Side-chain changes in an antibody Fv against a HicB-like antitoxin

The target is a bacterial protein containing a HicB-like antitoxin domain.

Target sequence: MNEKMIEYTVIYERGQTNWGAYVPDLPGCVSIGDTLAEVQENIKEAIALYLEVLKEDGQPIPEPSTEVGKVAVTI

Starting Fv, with heavy and light chains each numbered sequentially: VH: QVQLVQSGAEVKKPGASVKVSCKASGYRFDYYNYHWVRQAPGQGLEWMGWINASKGKTNYAQKVQGRVTMTADTSTSTAYMDLRSLRSDDTAVYYCARIVNPGIGDVWGQGTTVTVSS VL: DIVMTQTPLSLSVTPGQPASISCKSSQSLAVFSFINLLYWYLQKPGQPPQLLIYEASNRASGVPDRFSGSGSGTDFTLKISRVEAEDVGIYYCMQQIQTPYTFGQGTKVEIK

The predicted pose of the binder on its target:
């Protein structure tokens, strides 16, 4: 009941041999994985750890401020 | 103070085993992965593997696969590295480290010298 | 395994002068083309390694601003703008894009 939910935007990229993920609102928060499903799980753990380290250091939790969108254009 | 304190130096004969301990203090032990890195005399750093403290999942470098076991005891906040079938080229300083992505700050143990000689 | 190659392997520097260390990887360390999983460590005499630079260009907490990292893909550089006596030791680059994680051979920096 008292669990506070916060959602951060995550960007995923297929690389040559793996997948990457990063969190725009958490500078330096990055993960990799062999599959999209793996990197989705890894970035979730990385975000949780990132926030715990900030709390231990007495630093504020960054507010999510990134939105993603798609724009259709004619080429 | 956030720190990792390792067990003392060991002298072993070829074929024996060594178990190095790495005790955490000043933070929540079970949130992190713990890496083991060794350094032979006059040589560079060699990554041996990591363990996830809460889940016990491990990843070992191929060079030591089959001879190493990494464990974690959350009740004592201690990570362990057990290296078996020791050879003279296992002579090294063994470090444990909490390596945090995104690299906000590592914590390294002081190192444990393991000498393997007949 | 990703091979990390440092040059030079030894560097003798007059105090107050700049130093530059190259690290080349056998495979790209890039994620999203702009994030590089390359890390620089300093091992001072008799001490464990300490993190200087994470993700190619970011200084770790407490690291003086005379240290800077740059590069992308397979080519990386650590620069010390003015070498001080406390900077003596062996510098290692390390990749964390795939296991086994690997270090360069090290670059010994000395004061002459």
């Amino acid at each position: 009941m008292n669990e506070k939910m916060i959602e951060y935007t995550v960007i995923y990229e297929r690389g040559q041999t793996n997948w990457g993920a990063y969190v725009p609102d958490l500078p330096g928060c990055v993960s990799i994985g062999d599959t999209l499903a793996e990197v989705q799980e890894n970035i979730k753990e990385a975000i949780a750890l990132y926030l715990e380290v900030l709390k231990e250091d007495g630093q504020p939790i960054p507010e999510p401020s990134t939105e993603v969108g798609k724009v259709a254009v004619t080429i | 103070q956030v720190q990792l304190v390792q067990s003392g130096a060991e002298v072993k004969k070829p074929g024996a085993s060594v178990k190095v301990s790495c005790k955490a203090s000043g933070y929540r032990f079970d949130y992190y992965n713990y890496h083991w890195v060794r350094q032979a005399p006059g040589q560079g750093l060699e990554w041996m593997g990591w363990i996830n403290a809460s889940k016990g999942k491990t990843n070992y470098a191929q060079k030591v696969q089959g001879r190493v076991t990494m464990t974690a005891d959350t009740s004592t906040s201690t990570a362990y590295m057990d290296l078996r079938s020791l050879r003279s080229d296992d002579t090294a300083v063994y470090y444990c480290a909490r390596i945090v992505n995104p690299g906000i700050g590592d914590v390294w143990g002081q190192g444990t010298t393991v000498t393997v000689s007949s | 395994d990703i091979v990390m190659t440092q040059t030079p392997l030894s560097l003798s520097v007059t105090p107050g002068q700049p130093a530059s260390i190259s690290c080349k990887s056998s495979q790209s360390l890039a994620v999203f083309s702009f994030i590089n999983l390359l890390y620089w460590y300093l091992q001072k005499p008799g001490q464990p390694p300490q993190l200087l630079i994470y993700e190619a260009s970011n200084r770790a907490s407490g690291v003086p601003d005379r240290f800077s990292g740059s590069g992308s893909g397979t080519d990386f550089t650590l620069k010390i703008s003015r070498v001080e006596a406390e900077d003596v030791g062996i510098y290692y680059c390390m990749q964390q894009i795939q296991t086994p994680y690997t270090f360069g051979q090290g670059t010994k920096v000395e004061i002459k």

All structures and binding effects here are computed, and only experiments could confirm them.

1. The first variant combines heavy Y32W with light F32R and I35V. Heavy Tyr32 contacts target Leu49 and hydrogen-bonds to Glu56. Light Phe32 covers the target strands Ile11–Glu13 and Gly20–Tyr22, while light Ile35 meets target Tyr22 and Val30. Computed binding goes down, so the starting design remains the current lead. The complex cannot be modelled reliably, leaving the cause open.

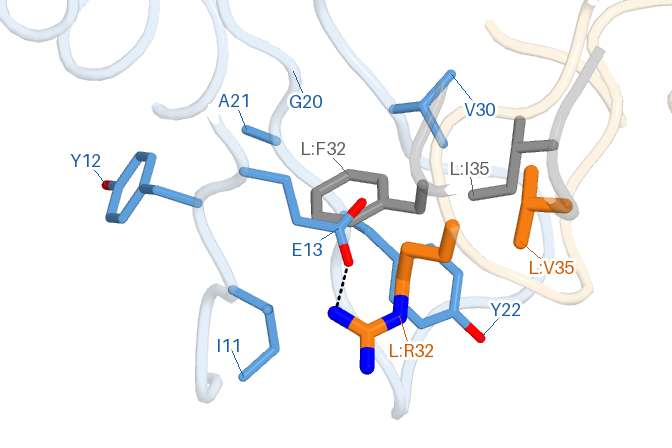
Light F32R and I35V near target Glu13, Tyr22 and Val30, with old side chains gray, new ones orange and target residues blue. Only one of the repeated predictions is pictured each time, with dashes for its possible hydrogen bonds; the text counts only contacts that most of the models share.

2. Light I97L alters a CDR-L3 residue that grazes target Asn18 and Ile32. Predicted binding is essentially unchanged, and the lead stands. The leucine and light Val31 both settle against target Ile32, apparently to little benefit.

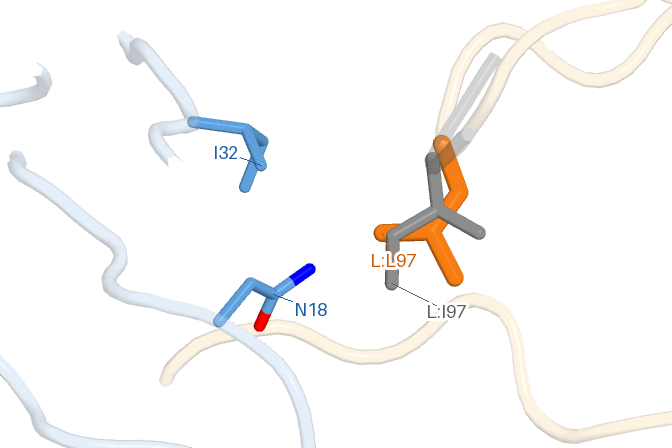
Light I97L beside target Asn18 and Ile32.

3. Heavy V100W accompanies light V31N and I35F. Heavy Val100, in CDR-H3, rests on target Leu49. In CDR-L1, Val31 skims target Glu13, Gly20 and Ile32, and light Ile35 contacts target Tyr22 and Val30. The combination is computed to be about neutral and is not kept. Tryptophan adds target Tyr50, phenylalanine adds Gly20 and Ile32, and asparagine hydrogen-bonds to Asn18. Light Phe32, however, trades contacts and loses its backbone hydrogen bond to target Glu13, possibly offsetting those gains.

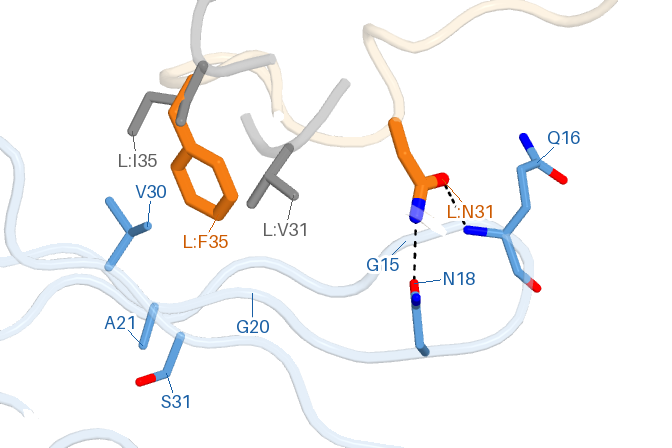
Light I35F and V31N near target Asn18, Gly20 and Val30.

4. Heavy I104K puts a charge in CDR-H3, where isoleucine lies against target Tyr50 and Val53. Computed binding holds roughly steady, and the lead keeps isoleucine. Lysine only brushes those residues, suggesting that close packing here is not essential.

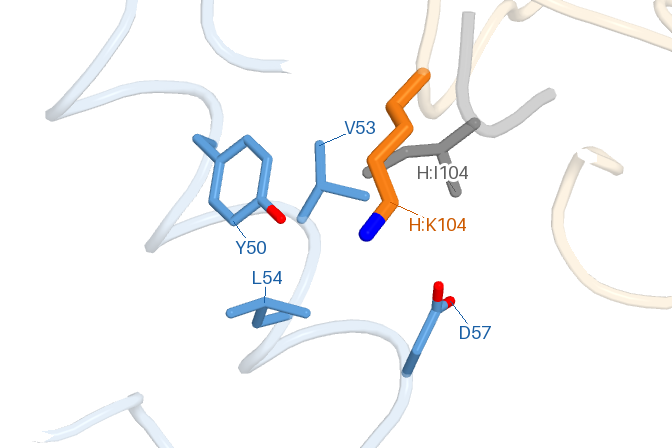
Heavy I104K with target Tyr50, Val53, Leu54 and Asp57.

5. Light F32L replaces the ring spanning the target strands, and light Q98V replaces a CDR-L3 glutamine in marginal contact with target Ile32. The variant is predicted to bind about as tightly as the current lead, which stays. Leucine retains target Glu13, Gly20 and Tyr22, while valine finds no lasting partner. New contacts, including a backbone hydrogen bond between light Ser33 and target Glu13, may compensate for the smaller side chain.

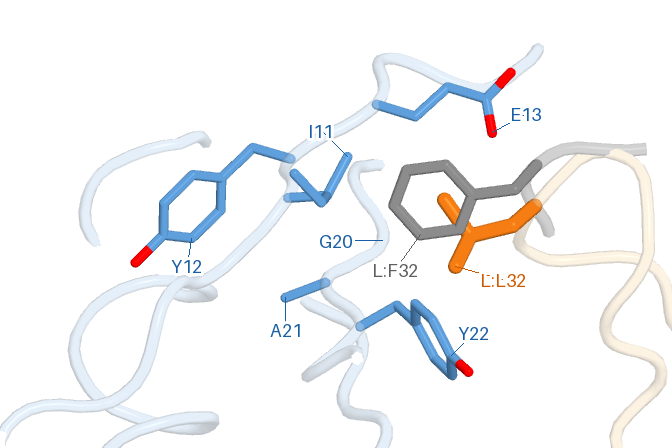
Light F32L over target Glu13, Gly20 and Tyr22.

6. Heavy Y27A and R28E, both in CDR-H1, join light F32W. Heavy Tyr27 grazes target Glu56, heavy Arg28 has no persistent contact, and light Phe32 covers the strands. This set is computed to be unfavorable and is dropped. No dependable structure emerges. Tryptophan might crowd the strands, or glutamate might be repelled by the acidic target helix.

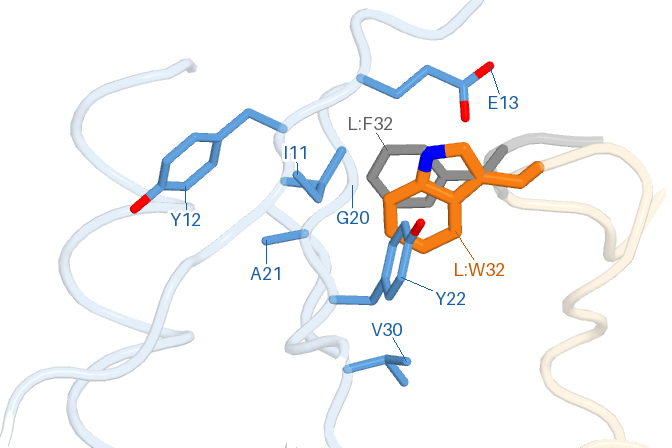
Light F32W near target Ile11, Glu13, Tyr22 and Val30.

7. Heavy Y31R changes a CDR-H1 tyrosine resting on target Glu52, while light Q96I changes a CDR-L3 residue just reaching target Ile32. Predicted binding scarcely moves, and neither is adopted. Arginine skims target Ala48, Leu49 and Glu52 without forming a salt bridge, and isoleucine stays peripheral. Merely placing a positive charge near an acid seems insufficient.

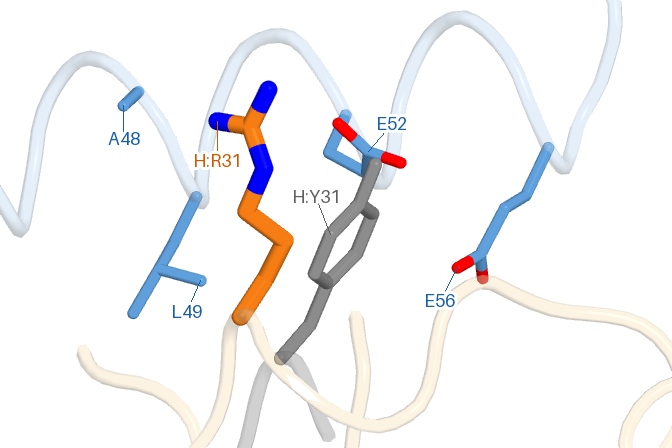
Heavy Y31R beside target Ala48, Leu49, Glu52 and Glu56.

8. Heavy Y31I and Y32F replace adjacent tyrosines, the first contacting target Glu52, the second contacting Leu49 and hydrogen-bonding to Glu56. Computed binding goes up, making this the current lead. Both new side chains meet target Leu49, with isoleucine retaining Glu52 and phenylalanine adding Val53. Heavy Val2 now reaches target Glu56. Nonpolar packing along the helix probably outweighs the lost hydrogen bond, though neither change can be credited alone.

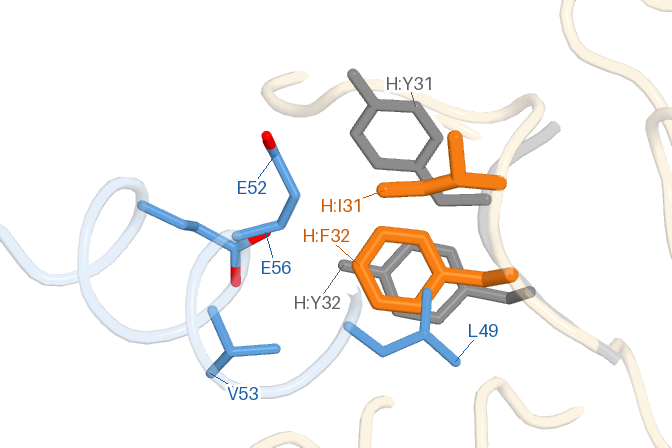
Heavy Y32F and Y31I along target Leu49, Glu52, Val53 and Glu56.

9. Light V31N, now alone, replaces the valine lightly touching target Glu13, Gly20 and Ile32. The variant is predicted to bind far more weakly and is set aside. No reliable model is available to explain the loss. The same change appears in the neutral variant 3, so its cost seems to depend on the surrounding residues.

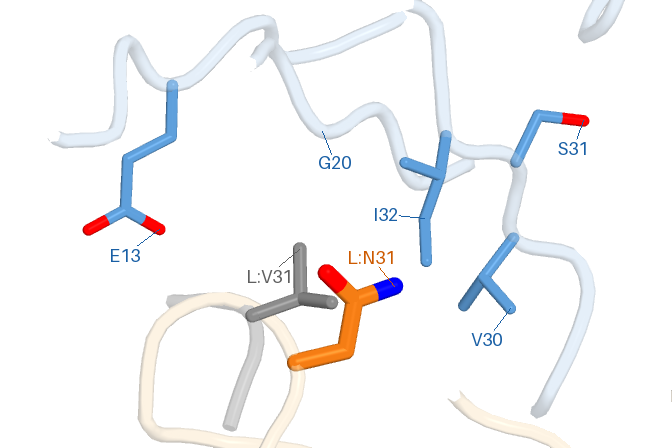
Light V31N near target Glu13, Gly20 and Ile32.

10. Heavy P102L alters the CDR-H3 proline seated against target Gly28, Cys29 and Tyr50. The change is computed to be favorable and enters the current lead. Leucine keeps target Gly28 and Tyr50, while heavy Ile104 loses its contact with that tyrosine. The contacts alone do not explain the gain, but a larger, more flexible nonpolar residue may fit better between the target's loop and helix.

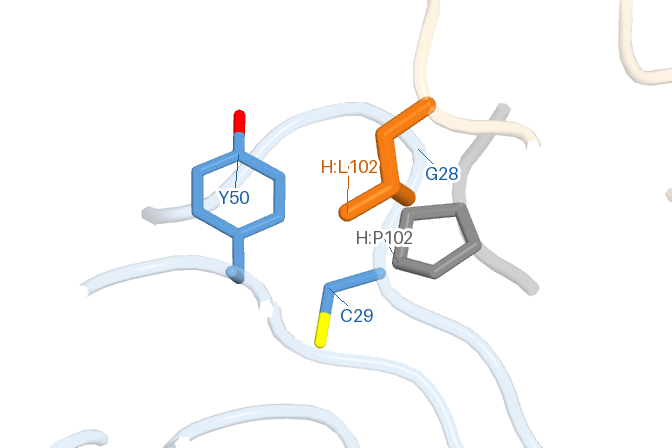
Heavy P102L with target Gly28, Cys29 and Tyr50.

11. Heavy I31Y restores tyrosine where isoleucine contacts target Leu49 and Glu52, and heavy L102R replaces the leucine on target Gly28 and Tyr50. Computed binding goes down sharply, leaving the lead in place. Tyrosine retains only Glu52 and arginine only Tyr50, and heavy Lys55 loses a salt bridge to target Glu45. A charge in a largely nonpolar site is a plausible cause, although the reversion may contribute.

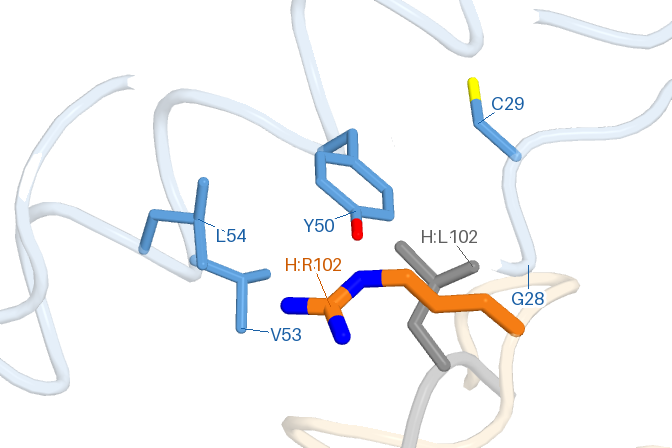
Heavy L102R near target Gly28, Tyr50 and Val53.

12. Heavy R28T comes with light V31M and F32R. In the current lead, heavy Arg28 grazes target Glu52, light Val31 contacts target Ile32, and light Phe32 lies across the strands. The variant is predicted to bind more weakly and is not retained. Threonine has no stable partner, methionine meets target Glu13, Gly20 and Val30, and arginine hydrogen-bonds with target Glu13 and Arg14. The Fv shifts, gaining contacts elsewhere but separating heavy Phe32 from target Val53. Changes at the strands may thus disturb packing on the helix.

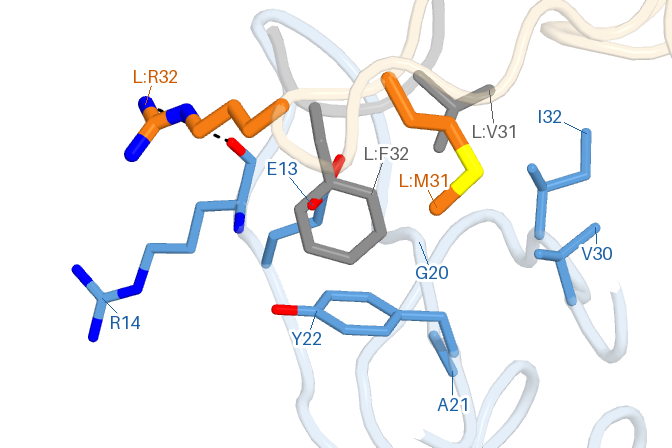
Light F32R and V31M among target Glu13, Arg14, Gly20, Tyr22 and Val30.

13. Light F32L is paired with light E55Q, changing the ring on the strands and a CDR-L2 glutamate touching target Gly28. Together they are computed to be unfavorable, so the lead stands. Leucine keeps most strand contacts but loses target Tyr12, glutamine hydrogen-bonds to the Gly28 backbone, and heavy Val100 leaves target Val53. Several other contacts form, and F32L is tolerated in variant 5, so the cause is unclear.

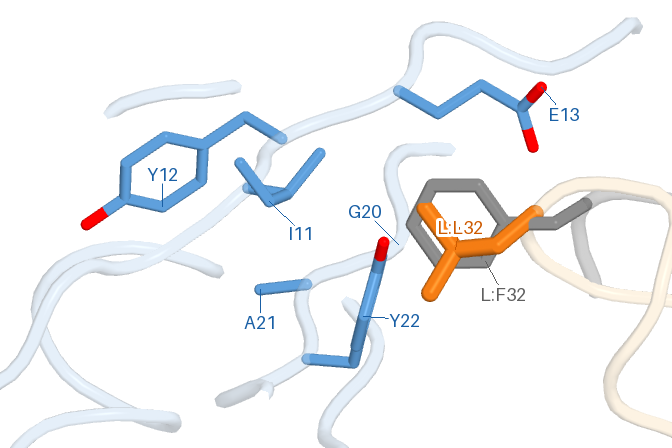
Light F32L against target Tyr12, Glu13, Ala21 and Tyr22.

14. Heavy I31A and L102F are combined with light V31I. Heavy Ile31 contacts target Leu49 and Glu52, heavy Leu102 meets target Gly28 and Tyr50, and light Val31 touches target Ile32. Predicted to bind more tightly, this variant becomes the current lead. Phenylalanine adds target Val53 as heavy Val100 relinquishes it, and light Ile31 keeps target Ile32. Alanine hardly reaches the helix, but heavy Arg28 gains a salt bridge to target Glu52. The broader ring and the ion pair may both help, though no change is isolated.

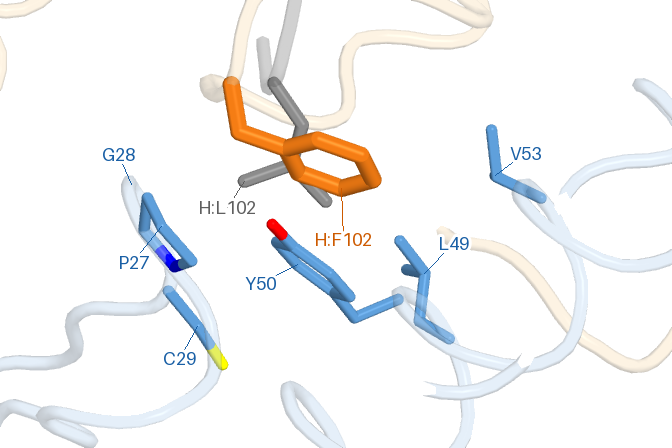
Heavy L102F with target Gly28, Tyr50 and Val53.

15. Heavy Y27F joins light F32R and I97Y. Heavy Tyr27 skims target Glu56, light Phe32 spans the strands, and light Ile97 grazes target Asn18 and Ile32. Computed binding goes down, and the changes are discarded. Heavy Phe27 remains peripheral, while light Tyr97 contacts target Ile32 and hydrogen-bonds to Asn18. Arginine hydrogen-bonds with target Glu13 and Tyr22 but covers less of the strands, and light Phe34 loses target Tyr22. The new polar contacts probably fail to repay the lost packing.

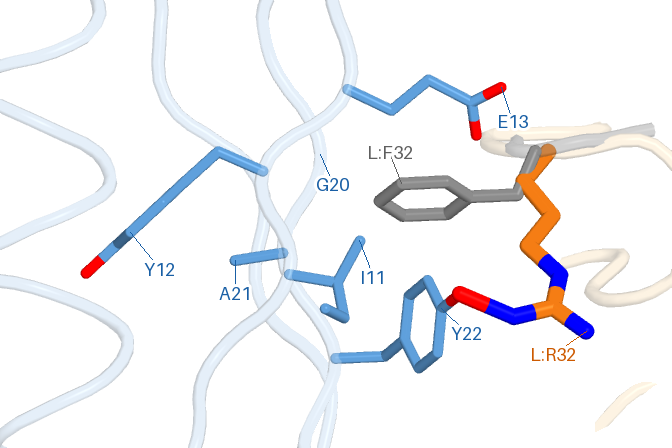
Light F32R over target Ile11, Glu13, Gly20 and Tyr22.

The best design overall is variant 14, which differs from the start by heavy Y31A, Y32F and P102F and light V31I. It is predicted to bind far more tightly than the start, with moderate confidence in the modelled interface.

Final Fv: VH: QVQLVQSGAEVKKPGASVKVSCKASGYRFDAFNYHWVRQAPGQGLEWMGWINASKGKTNYAQKVQGRVTMTADTSTSTAYMDLRSLRSDDTAVYYCARIVNFGIGDVWGQGTTVTVSS VL: DIVMTQTPLSLSVTPGQPASISCKSSQSLAIFSFINLLYWYLQKPGQPPQLLIYEASNRASGVPDRFSGSGSGTDFTLKISRVEAEDVGIYYCMQQIQTPYTFGQGTKVEIK

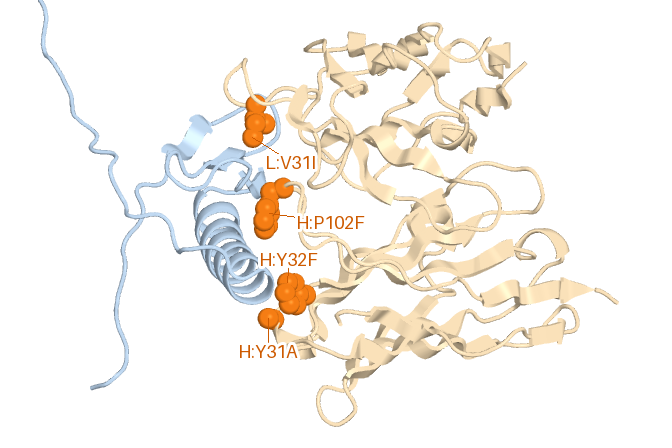
The final complex, with the target pale blue, the binder pale orange and side chains differing from the start as orange spheres.

The predictions favor nonpolar coverage of two target surfaces. On the helix bearing Leu49, Tyr50 and Val53, they favor phenylalanine at heavy 32 and leucine or phenylalanine at heavy 102, supported by heavy Val100, though only the leucine's benefit is seen in isolation. Around this patch, heavy Arg28, Lys55 and Arg98 pair with target Glu52, Glu45 and Glu56, respectively. Heavy 31 can be small, and heavy 104 tolerates lysine.

On the target strands, the predictions favor keeping light Phe32, flanked by an aliphatic residue at light 31 and by light Phe34, Ile35 and Leu37 over target Tyr22, Val30 and Ile32. They argue against asparagine alone at light 31 and, less directly, against arginine or tryptophan at light 32 and arginine at heavy 102. Extra hydrogen bonds appear to be a poor exchange for broad nonpolar packing.